# Antibody Fv design against a LytR C-terminal domain-containing protein

Target, from an Acidimicrobiaceae bacterium: MRVANATTINGLAGKVTDFLAGKGYDVVAPVNANSYLSATTIYYAPGFLYSADSLAEDLALSPASVAPYSSSVPLNLPEEDITVLAGPDLSILANG

Starting Fv, numbered sequentially along each chain: VH: EVQLVQSGRGLVRPGGSLRLSCAASGFTFSDHHMSWVRQGPGMGLEWVSTIFKLGSIIYYVDSVKGRFTISRDNSKDTLFLHMTSLRAEDTAVYYCAKLSDTRKSTSAFESWGQGTLVTVSS VL: DIVMTQSPSTLSASVGDRVTITCRASQSLYKYVAWYQQKPGKAPKLLMYKADTLETGVPSRFSGSGSGTEFTLTISSLQTDDFATYYCQKAGDRPMTFGPGTKVEIK

The two are predicted to dock like this:
């Protein structure tokens, strides 16, 4: 999976990546998103809904944060099984 | 060795209630989503419910929604199914099952309990 | 809701036979299908996941293939231990629907 920074908070995607790696997730290098979001969205490929929901649970996010990949995803990286577009609601992970 | 040890058989009248338990050992229970799967007499397998590893996300098959409640106690490594408003069609062997680690792969039911027979009859 | 079907519903075979069981889904599952073996009076046992990946400890005579809406389980040379009912399942997403099963019997 990959984390993309969808905020102006420097290093947020890196901090979220480190947190998820510490939880045992296979995460690749983080990136910046193509746009900013007001809240985190977790995008999943077919067959990965339970994986995305598990990730939402670990991040203390609701299932409403989980959506299937679509043409509206602000990224050029459709090949990851899961992409986390980290929003300001994950800013606590940047402070720790 | 992974073990899922279930509560014993239950006999209940229609409209009655029953609570099933499933005691887990041999793995880190709080790292795994858990499910109940049932099998009617001479019938195939039917997924009933899933509870996620922290207990905050829960799904049910439509036929049991509002009647069954899945829960877990991660301090005691135990899964529960509280069944109410039981009907004859709920008669089945109920299996608890451990899902594979979703952090690394897609889910499958990689380990199963021995089953608990629930009979709903007058 | 997803409809899962299996064919045949019952299959008679002899030790040493090559056996093929088919599972079909009403919607694309991509590769996210699991296969289970169940013997009478026993809990199911996971054989395969992701359509073609063997579970640890499953004999190499079992193999799987497929993607999209059609999946197969193959036993290359049937053994006495393989007489059982086999279920496919939509995995990874809710509802986690099972196929109706295929019973493999002694001819």
């Amino acid at each position: 999976m990959r984390v993309a920074n969808a905020t102006t908070i420097n290093g947020l995607a890196g901090k979220v990546t480190d947190f998820l790696a510490g939880k045992g997730y296979d995460v690749v290098a983080p990136v910046n998103a193509n746009s900013y979001l007001s809240a985190t969205t977790i995008y999943y490929a077919p067959g990965f809904l339970y994986s995305a929901d598990s990730l939402a649970e670990d991040l203390a996010l609701s299932p409403a944060s989980v959506a299937p990949y679509s043409s509206s995803v602000p990224l050029n990286l459709p090949e990851e099984d899961i992409t986390v577009l980290a929003g300001p609601d994950l800013s606590i992970l940047a402070n720790g | 060795e992974v073990q899922l040890v279930q509560s014993g058989r239950g006999l209940v009248r229609p409209g009655g209630s029953l609570r099933l338990s499933c005691a887990a050992s041999g793995f880190t229970f709080s790292d795994h989503h858990m499910s109940w799967v049932r099998q009617g007499p001479g019938m195939g397998l039917e997924w009933v419910s899933t509870i996620f590893k922290l207990g905050s996300i829960i799904y049910y098959v439509d036929s049991v929604k509002g009647r069954f409640t899945i829960s877990r106690d991660n301090s005691k490594d135990t899964l529960f199914l509280h069944m109410t408003s039981l009907r004859a069609e709920d008669t089945a062997v109920y299996y608890c099952a451990k899902l594979s680690d979703t952090r690394k792969s897609t889910s499958a039911f990689e380990s199963w309990g021995q089953g608990t027979l629930v009979t709903v009859s007058s | 809701d997803i409809v899962m079907t299996q064919s045949p519903s019952t299959l008679s075979a002899s030790v040493g036979d090559r056996v093929t069981i088919t599972c079909r889904a009403s919607q694309s599952l991509y590769k996210y299908v699991a296969w289970y073996q169940q013997k009478p009076g026993k809990a199911p046992k996971l054989l395969m996941y992701k359509a073609d990946t063997l579970e640890t400890g499953v004999p190499s005579r079992f193999s799987g293939s497929g993607s999209g809406t059609e999946f197969t389980l193959t036993i290359s040379s049937l053994q006495t231990d393989d007489f059982a009912t086999y279920y496919c399942q939509k995995a990874g997403d809710r509802p986690m629907t099972f196929g109706p099963g295929t019973k493999v019997e002694i001819k």

All structures and binding outcomes here were predicted, and none was measured.

## CDR-L3 and the Pro46 loop

The first trial was L:G92M (L: and H: mark the binder's light and heavy chains; unprefixed residues are the target's). The glycine shared a backbone hydrogen bond with Tyr50. According to the structural model, the mutation increased binding, and it became part of the reference, the best design so far. L:Met92 gave up that bond but lay against Pro46 and Gly47, and L:Tyr30 also reached Pro46. Covering this nonpolar loop probably outweighed some lost heavy-chain contacts with Tyr50 and Ser54.

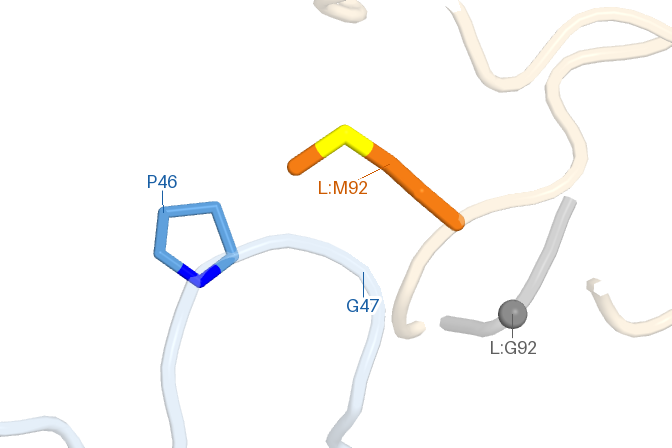
L:G92M beside Pro46 and Gly47, with the old side chain gray, the new one orange and target residues blue. Only one of the repeated predictions is pictured each time, with dashes for its possible hydrogen bonds; the text counts only contacts that most of the models share.

L:P95Y replaced a proline with no steady target contact. Next to the reference, this variant was predicted to bind far better, and it was carried forward. The tyrosine made no steady contact either, so the contacts don't explain the gain. A change in CDR-L3 shape is one possibility.

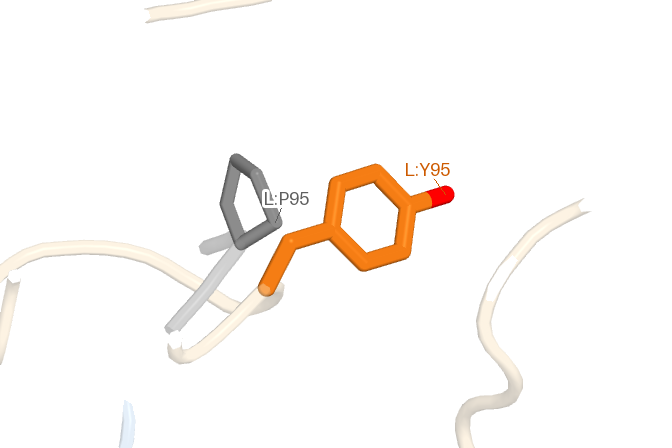
L:P95Y, with no target residue close enough to draw.

## CDR-H2 and CDR-L1

H:F52H changed a ring that rested on Tyr50, Asp53 and Ser54 of the target helix. Predicted association was strongly disfavored relative to the reference. Histidine kept Tyr50 and Asp53 but lost Ser54, and a new hydrogen bond from H:His33 to the Tyr50 backbone did not compensate. The smaller, more polar ring likely covered the helix less well.

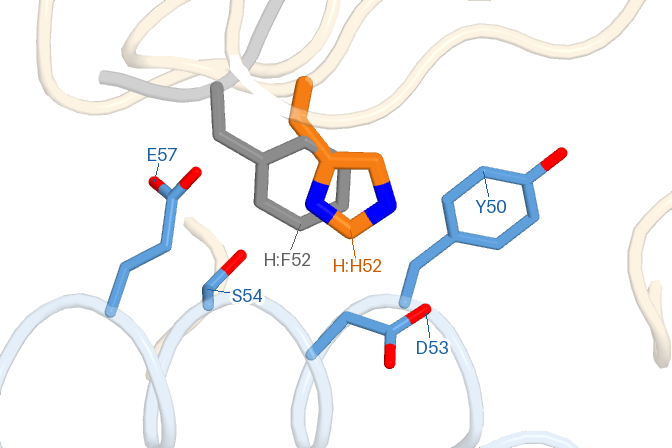
H:F52H with Tyr50, Asp53, Ser54 and Glu57.

H:K53Q removed a lysine that formed a salt bridge with Asp58 and hydrogen bonds with Tyr25, Ser54 and, through its backbone, Glu57. In this variant, modelled recognition was poorer. Glutamine retained the Ser54 and Glu57 bonds but lost Tyr25 and the salt bridge, suggesting that this acidic end of the helix favors a positive partner.

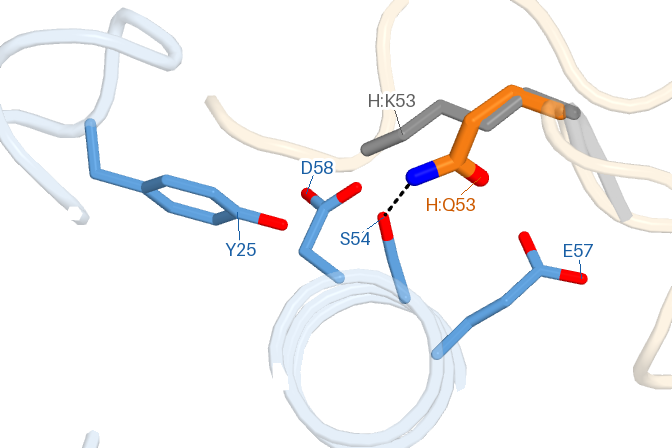
H:K53Q with Tyr25, Ser54, Glu57 and Asp58.

L:Y30V shortened a side chain touching Pro46. According to the model, binding was about unchanged, so the reference kept its tyrosine. Valine still reached Pro46, and a small hydrophobic group was apparently enough.

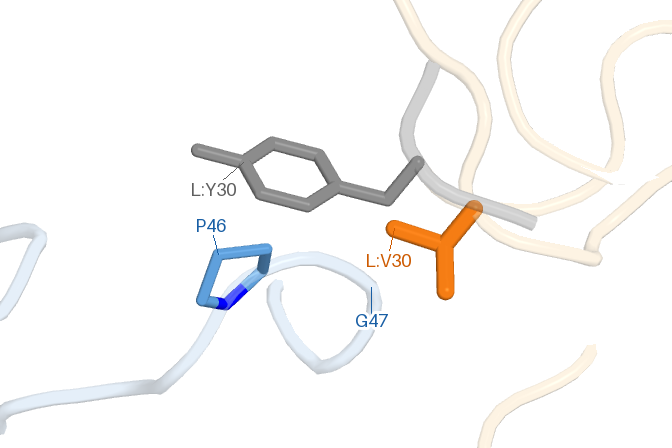
L:Y30V near Pro46 and Gly47.

H:F52W returned to the phenylalanine over Tyr50, Asp53 and Ser54. Compared with the reference, it was predicted to bind far worse. Tryptophan touched Asp53 and Glu57, leaving Tyr50 and Ser54, while H:Tyr59 lost its hydrogen bond to Asp53. With both a smaller and a larger ring faring badly, the site seemed closely fitted to phenylalanine.

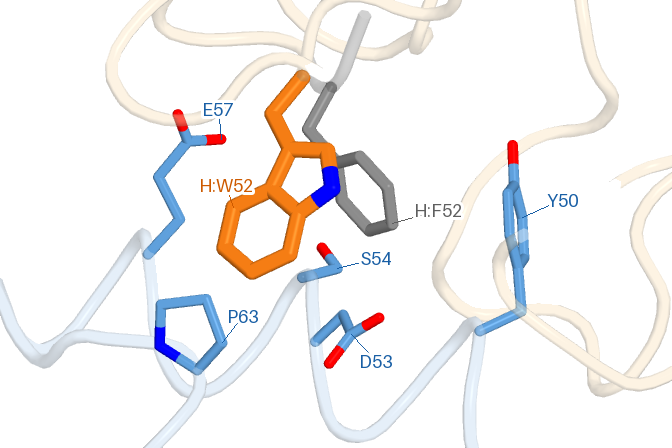
H:F52W with Tyr50, Asp53, Ser54, Glu57 and Pro63.

## The helix face and its edges

H:H33Q + H:Y59V + L:R94S came next. H:His33 touched Ser54, and H:Tyr59 lay against Tyr50 and hydrogen-bonded to Asp53. L:Arg94 contacted Leu49 and Tyr50 and formed a salt bridge with Asp53. For this binder, computed association was heavily disfavored. The glutamine shifted to Tyr50, the valine had no steady contact and the serine only grazed Tyr50. Stripping these polar partners from Asp53 was a plausible cause, though no single mutation could be blamed.

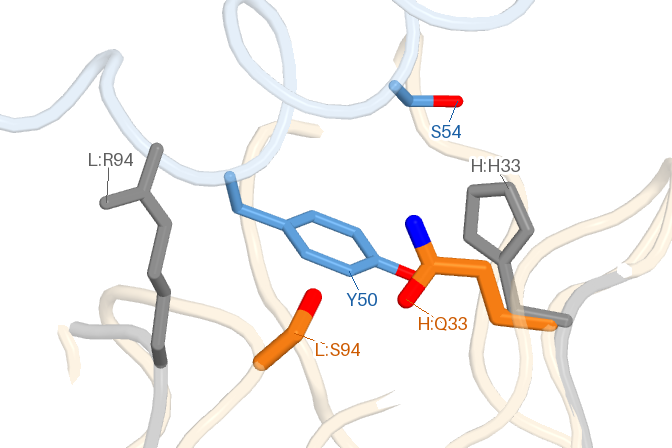
L:R94S and H:H33Q near Tyr50 and Ser54, with the old binder overlaid on the new pose.

H:G55L + H:I57S + H:L99V altered a glycine and an isoleucine whose backbones bonded to Glu57, plus a leucine against Tyr50. The isoleucine also touched Asp53 and Pro63. Predicted recognition was much poorer. The model could not place this binder reliably, so there were no new contacts to interpret.

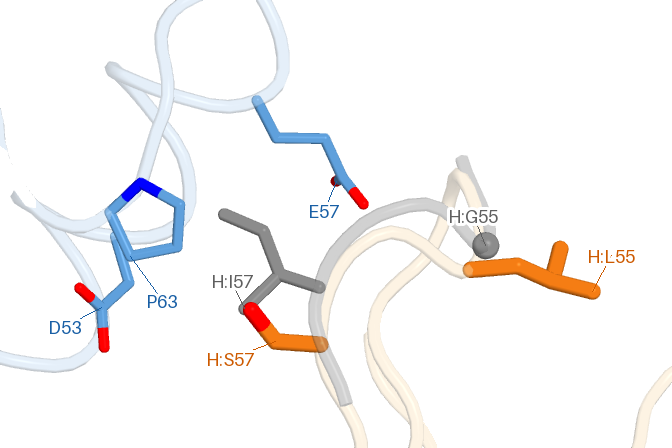
H:I57S and H:G55L with Asp53, Glu57 and Pro63.

H:H33A + H:K53R + L:R94F changed the histidine on Ser54, the lysine paired with Asp58 and the arginine paired with Asp53. According to the model, the combination sharply decreased binding. Alanine had no steady contact, and H:Arg53 preserved the Asp58 salt bridge but not the Tyr25 bond. L:Phe94 kept Leu49 and Tyr50 but could not pair with Asp53. Any of these losses may have contributed.

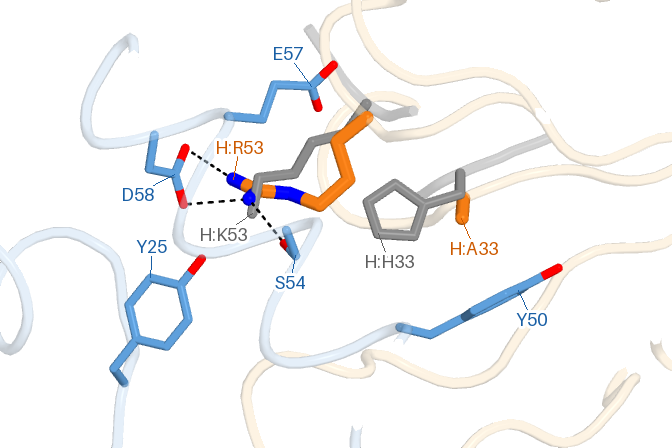
H:K53R and H:H33A with Tyr25, Tyr50, Ser54, Glu57 and Asp58.

L:Y30R revisited the tyrosine on Pro46. Against the reference, this variant was expected to bind far worse. Arginine still touched Pro46, so the contacts alone gave no explanation. Since valine was tolerated, a charge beside this nonpolar patch may have been the problem.

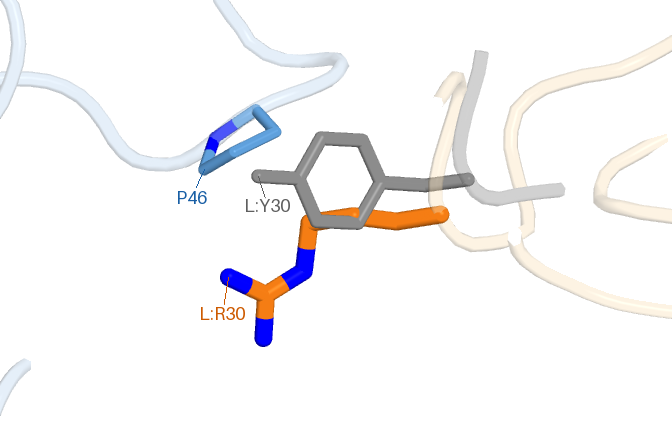
L:Y30R beside Pro46.

## The CDR-H2 turn around Glu57

H:L54H replaced a leucine that leaned on Glu57 and bonded to it through the backbone. Modelled association was disfavored relative to the reference. Histidine kept those contacts and added a hydrogen bond to Asp58, while H:Leu99 lost Tyr50 and the H:Ser100 backbone gained it. An exposed hydrogen bond competes with water, and this one perhaps did not repay the lost hydrophobic contact.

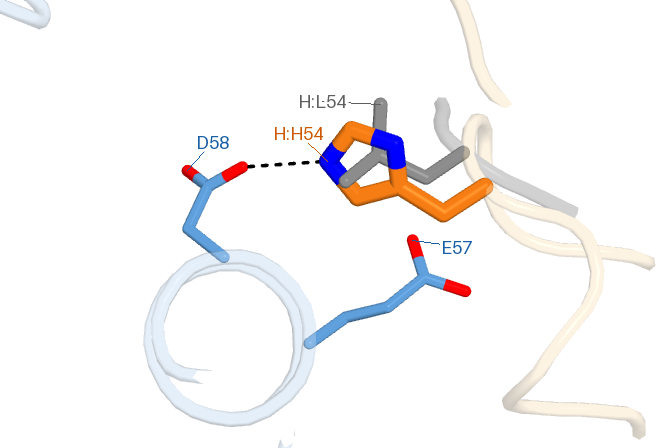
H:L54H with Glu57 and Asp58.

H:L54N + H:S105Y + L:R94Y changed that leucine, a serine whose backbone bonded to Ser51, and the arginine paired with Asp53. Predicted recognition was much poorer. The asparagine added a hydrogen bond to Glu57, H:Tyr105 reached Met1, Phe48, Asp81 and Ile82, and L:Tyr94 replaced the salt bridge with a hydrogen bond. Meanwhile H:Lys53, H:Gly55 and H:Ser56 lost their backbone bonds to Glu57. The new contacts seemingly came at the expense of that anchor.

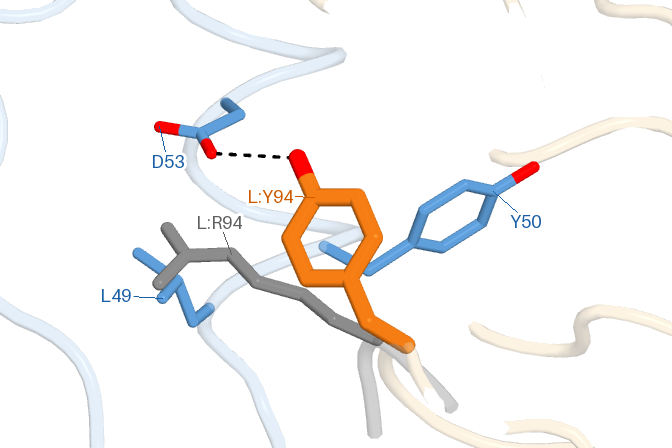
L:R94Y with Leu49, Tyr50 and Asp53, with the old binder overlaid on the new pose.

H:G55T changed only the glycine whose backbone bonded to Glu57. According to the model, it greatly decreased binding. Threonine lost the bond and hardly reached Glu57. The turn probably needs a backbone geometry that glycine adopts easily, which would also fit the earlier variant containing H:G55L.

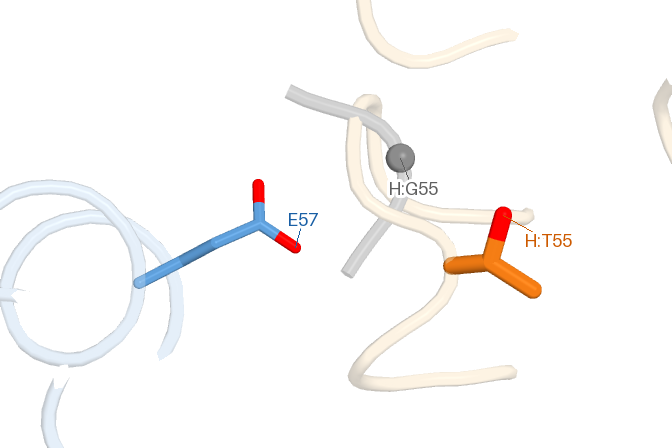
H:G55T beside Glu57.

## CDR-H3 and the residues around Asp53

In H:T102S + H:S107A + L:A51R, the threonine had touched Tyr50 and Ser51, the serine had touched Tyr50, and the alanine had no steady contact. Next to the reference, the variant was predicted to bind better, and all three mutations were kept. H:Ser102 retained the backbone bond to Ser51 and gained a hydrogen bond to Ser54. H:Ala107 stayed on Tyr50, the H:Ser100 backbone bonded to Tyr50, and L:Arg51 made no steady contact. CDR-H3 may have settled more snugly, but the credit could not be divided.

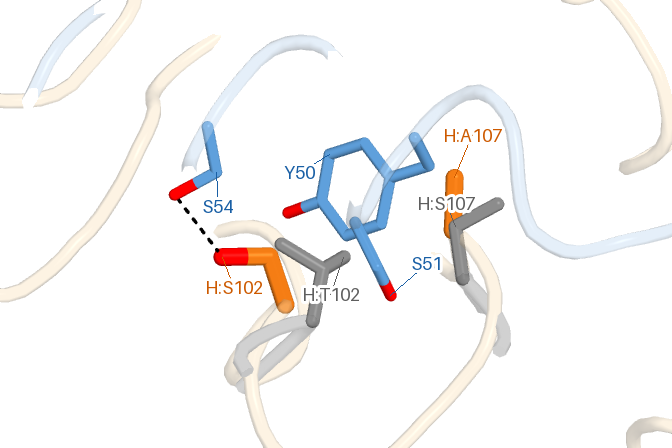
H:T102S and H:S107A with Tyr50, Ser51 and Ser54.

H:I57R replaced an isoleucine lying against Glu57 and Pro63, with a backbone bond to Glu57. Computed association was disfavored relative to the new reference. Arginine gained a salt bridge with Asp53, contact with Ala56 and a hydrogen bond to the Leu61 backbone. However, the backbone bond to Glu57 disappeared and H:Tyr59 no longer leaned on Asp53. With Asp53 already paired, another positive charge may have added little.

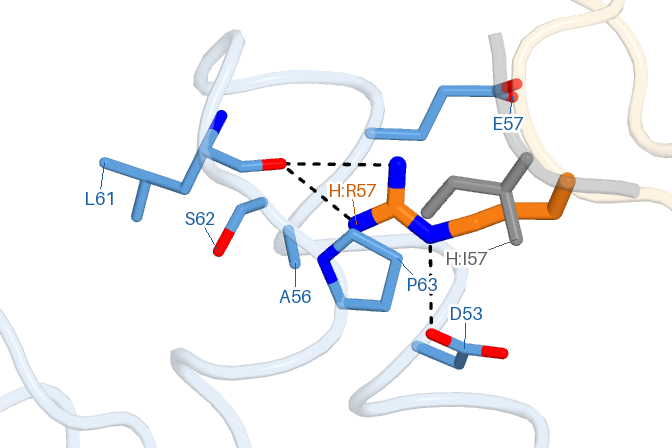
H:I57R with Asp53, Ala56, Glu57, Leu61, Ser62 and Pro63.

L:R94Y, this time alone, removed the arginine that touched Leu49 and paired with Asp53. Modelled recognition was far poorer. Tyrosine kept Leu49 but lost the salt bridge, and H:Tyr59 again stopped leaning on Asp53. Every variant lacking this arginine had fared badly, and this single mutation gave the clearest sign that the charge pair mattered.

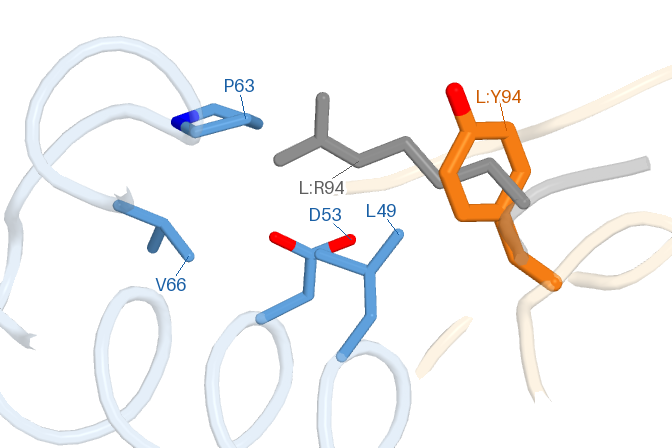
L:R94Y with Leu49, Asp53, Pro63 and Val66.

## What this target wants

The best design carried L:G92M + L:P95Y + H:T102S + H:S107A + L:A51R. It had a confidently modelled interface and was predicted to bind far better than the starting Fv.

Final sequence: VH: EVQLVQSGRGLVRPGGSLRLSCAASGFTFSDHHMSWVRQGPGMGLEWVSTIFKLGSIIYYVDSVKGRFTISRDNSKDTLFLHMTSLRAEDTAVYYCAKLSDSRKSTAAFESWGQGTLVTVSS VL: DIVMTQSPSTLSASVGDRVTITCRASQSLYKYVAWYQQKPGKAPKLLMYKRDTLETGVPSRFSGSGSGTEFTLTISSLQTDDFATYYCQKAMDRYMTFGPGTKVEIK

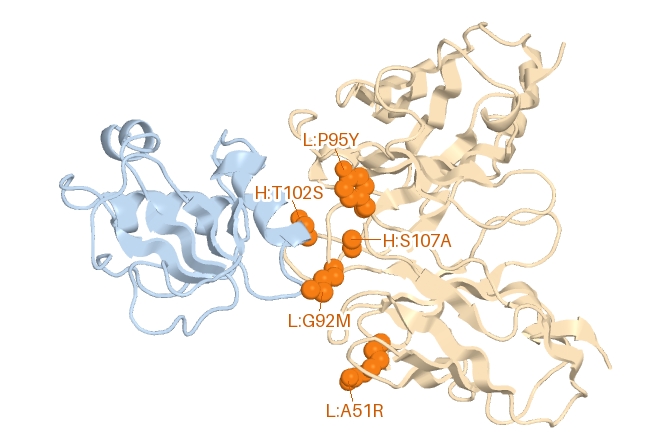
The final complex, with the target pale blue, the binder pale orange and side chains that differ from the start as orange spheres.

The predictions favored a binder built around the helix from Leu49 to Asp58. Tyr50 was surrounded by H:Phe52, H:Leu99, H:Ala107 and L:Met96, with phenylalanine preferred at H:52 over histidine or tryptophan. The acidic residues favored specific partners: L:Arg94 and H:Tyr59 for Asp53, H:Lys53 for Asp58, and the backbone from H:53 to H:57 for Glu57. That turn did best with glycine at H:55 and hydrophobic side chains at H:54 and H:57.

Away from the helix, the models favored uncharged, hydrophobic cover for Pro46, from methionine at L:92 and tyrosine or valine at L:30. They also preferred tyrosine at L:95, for reasons the contacts did not reveal. They argued against removing either salt bridge, putting arginine at L:30, or gaining polar contacts at the cost of the backbone bonds to Glu57.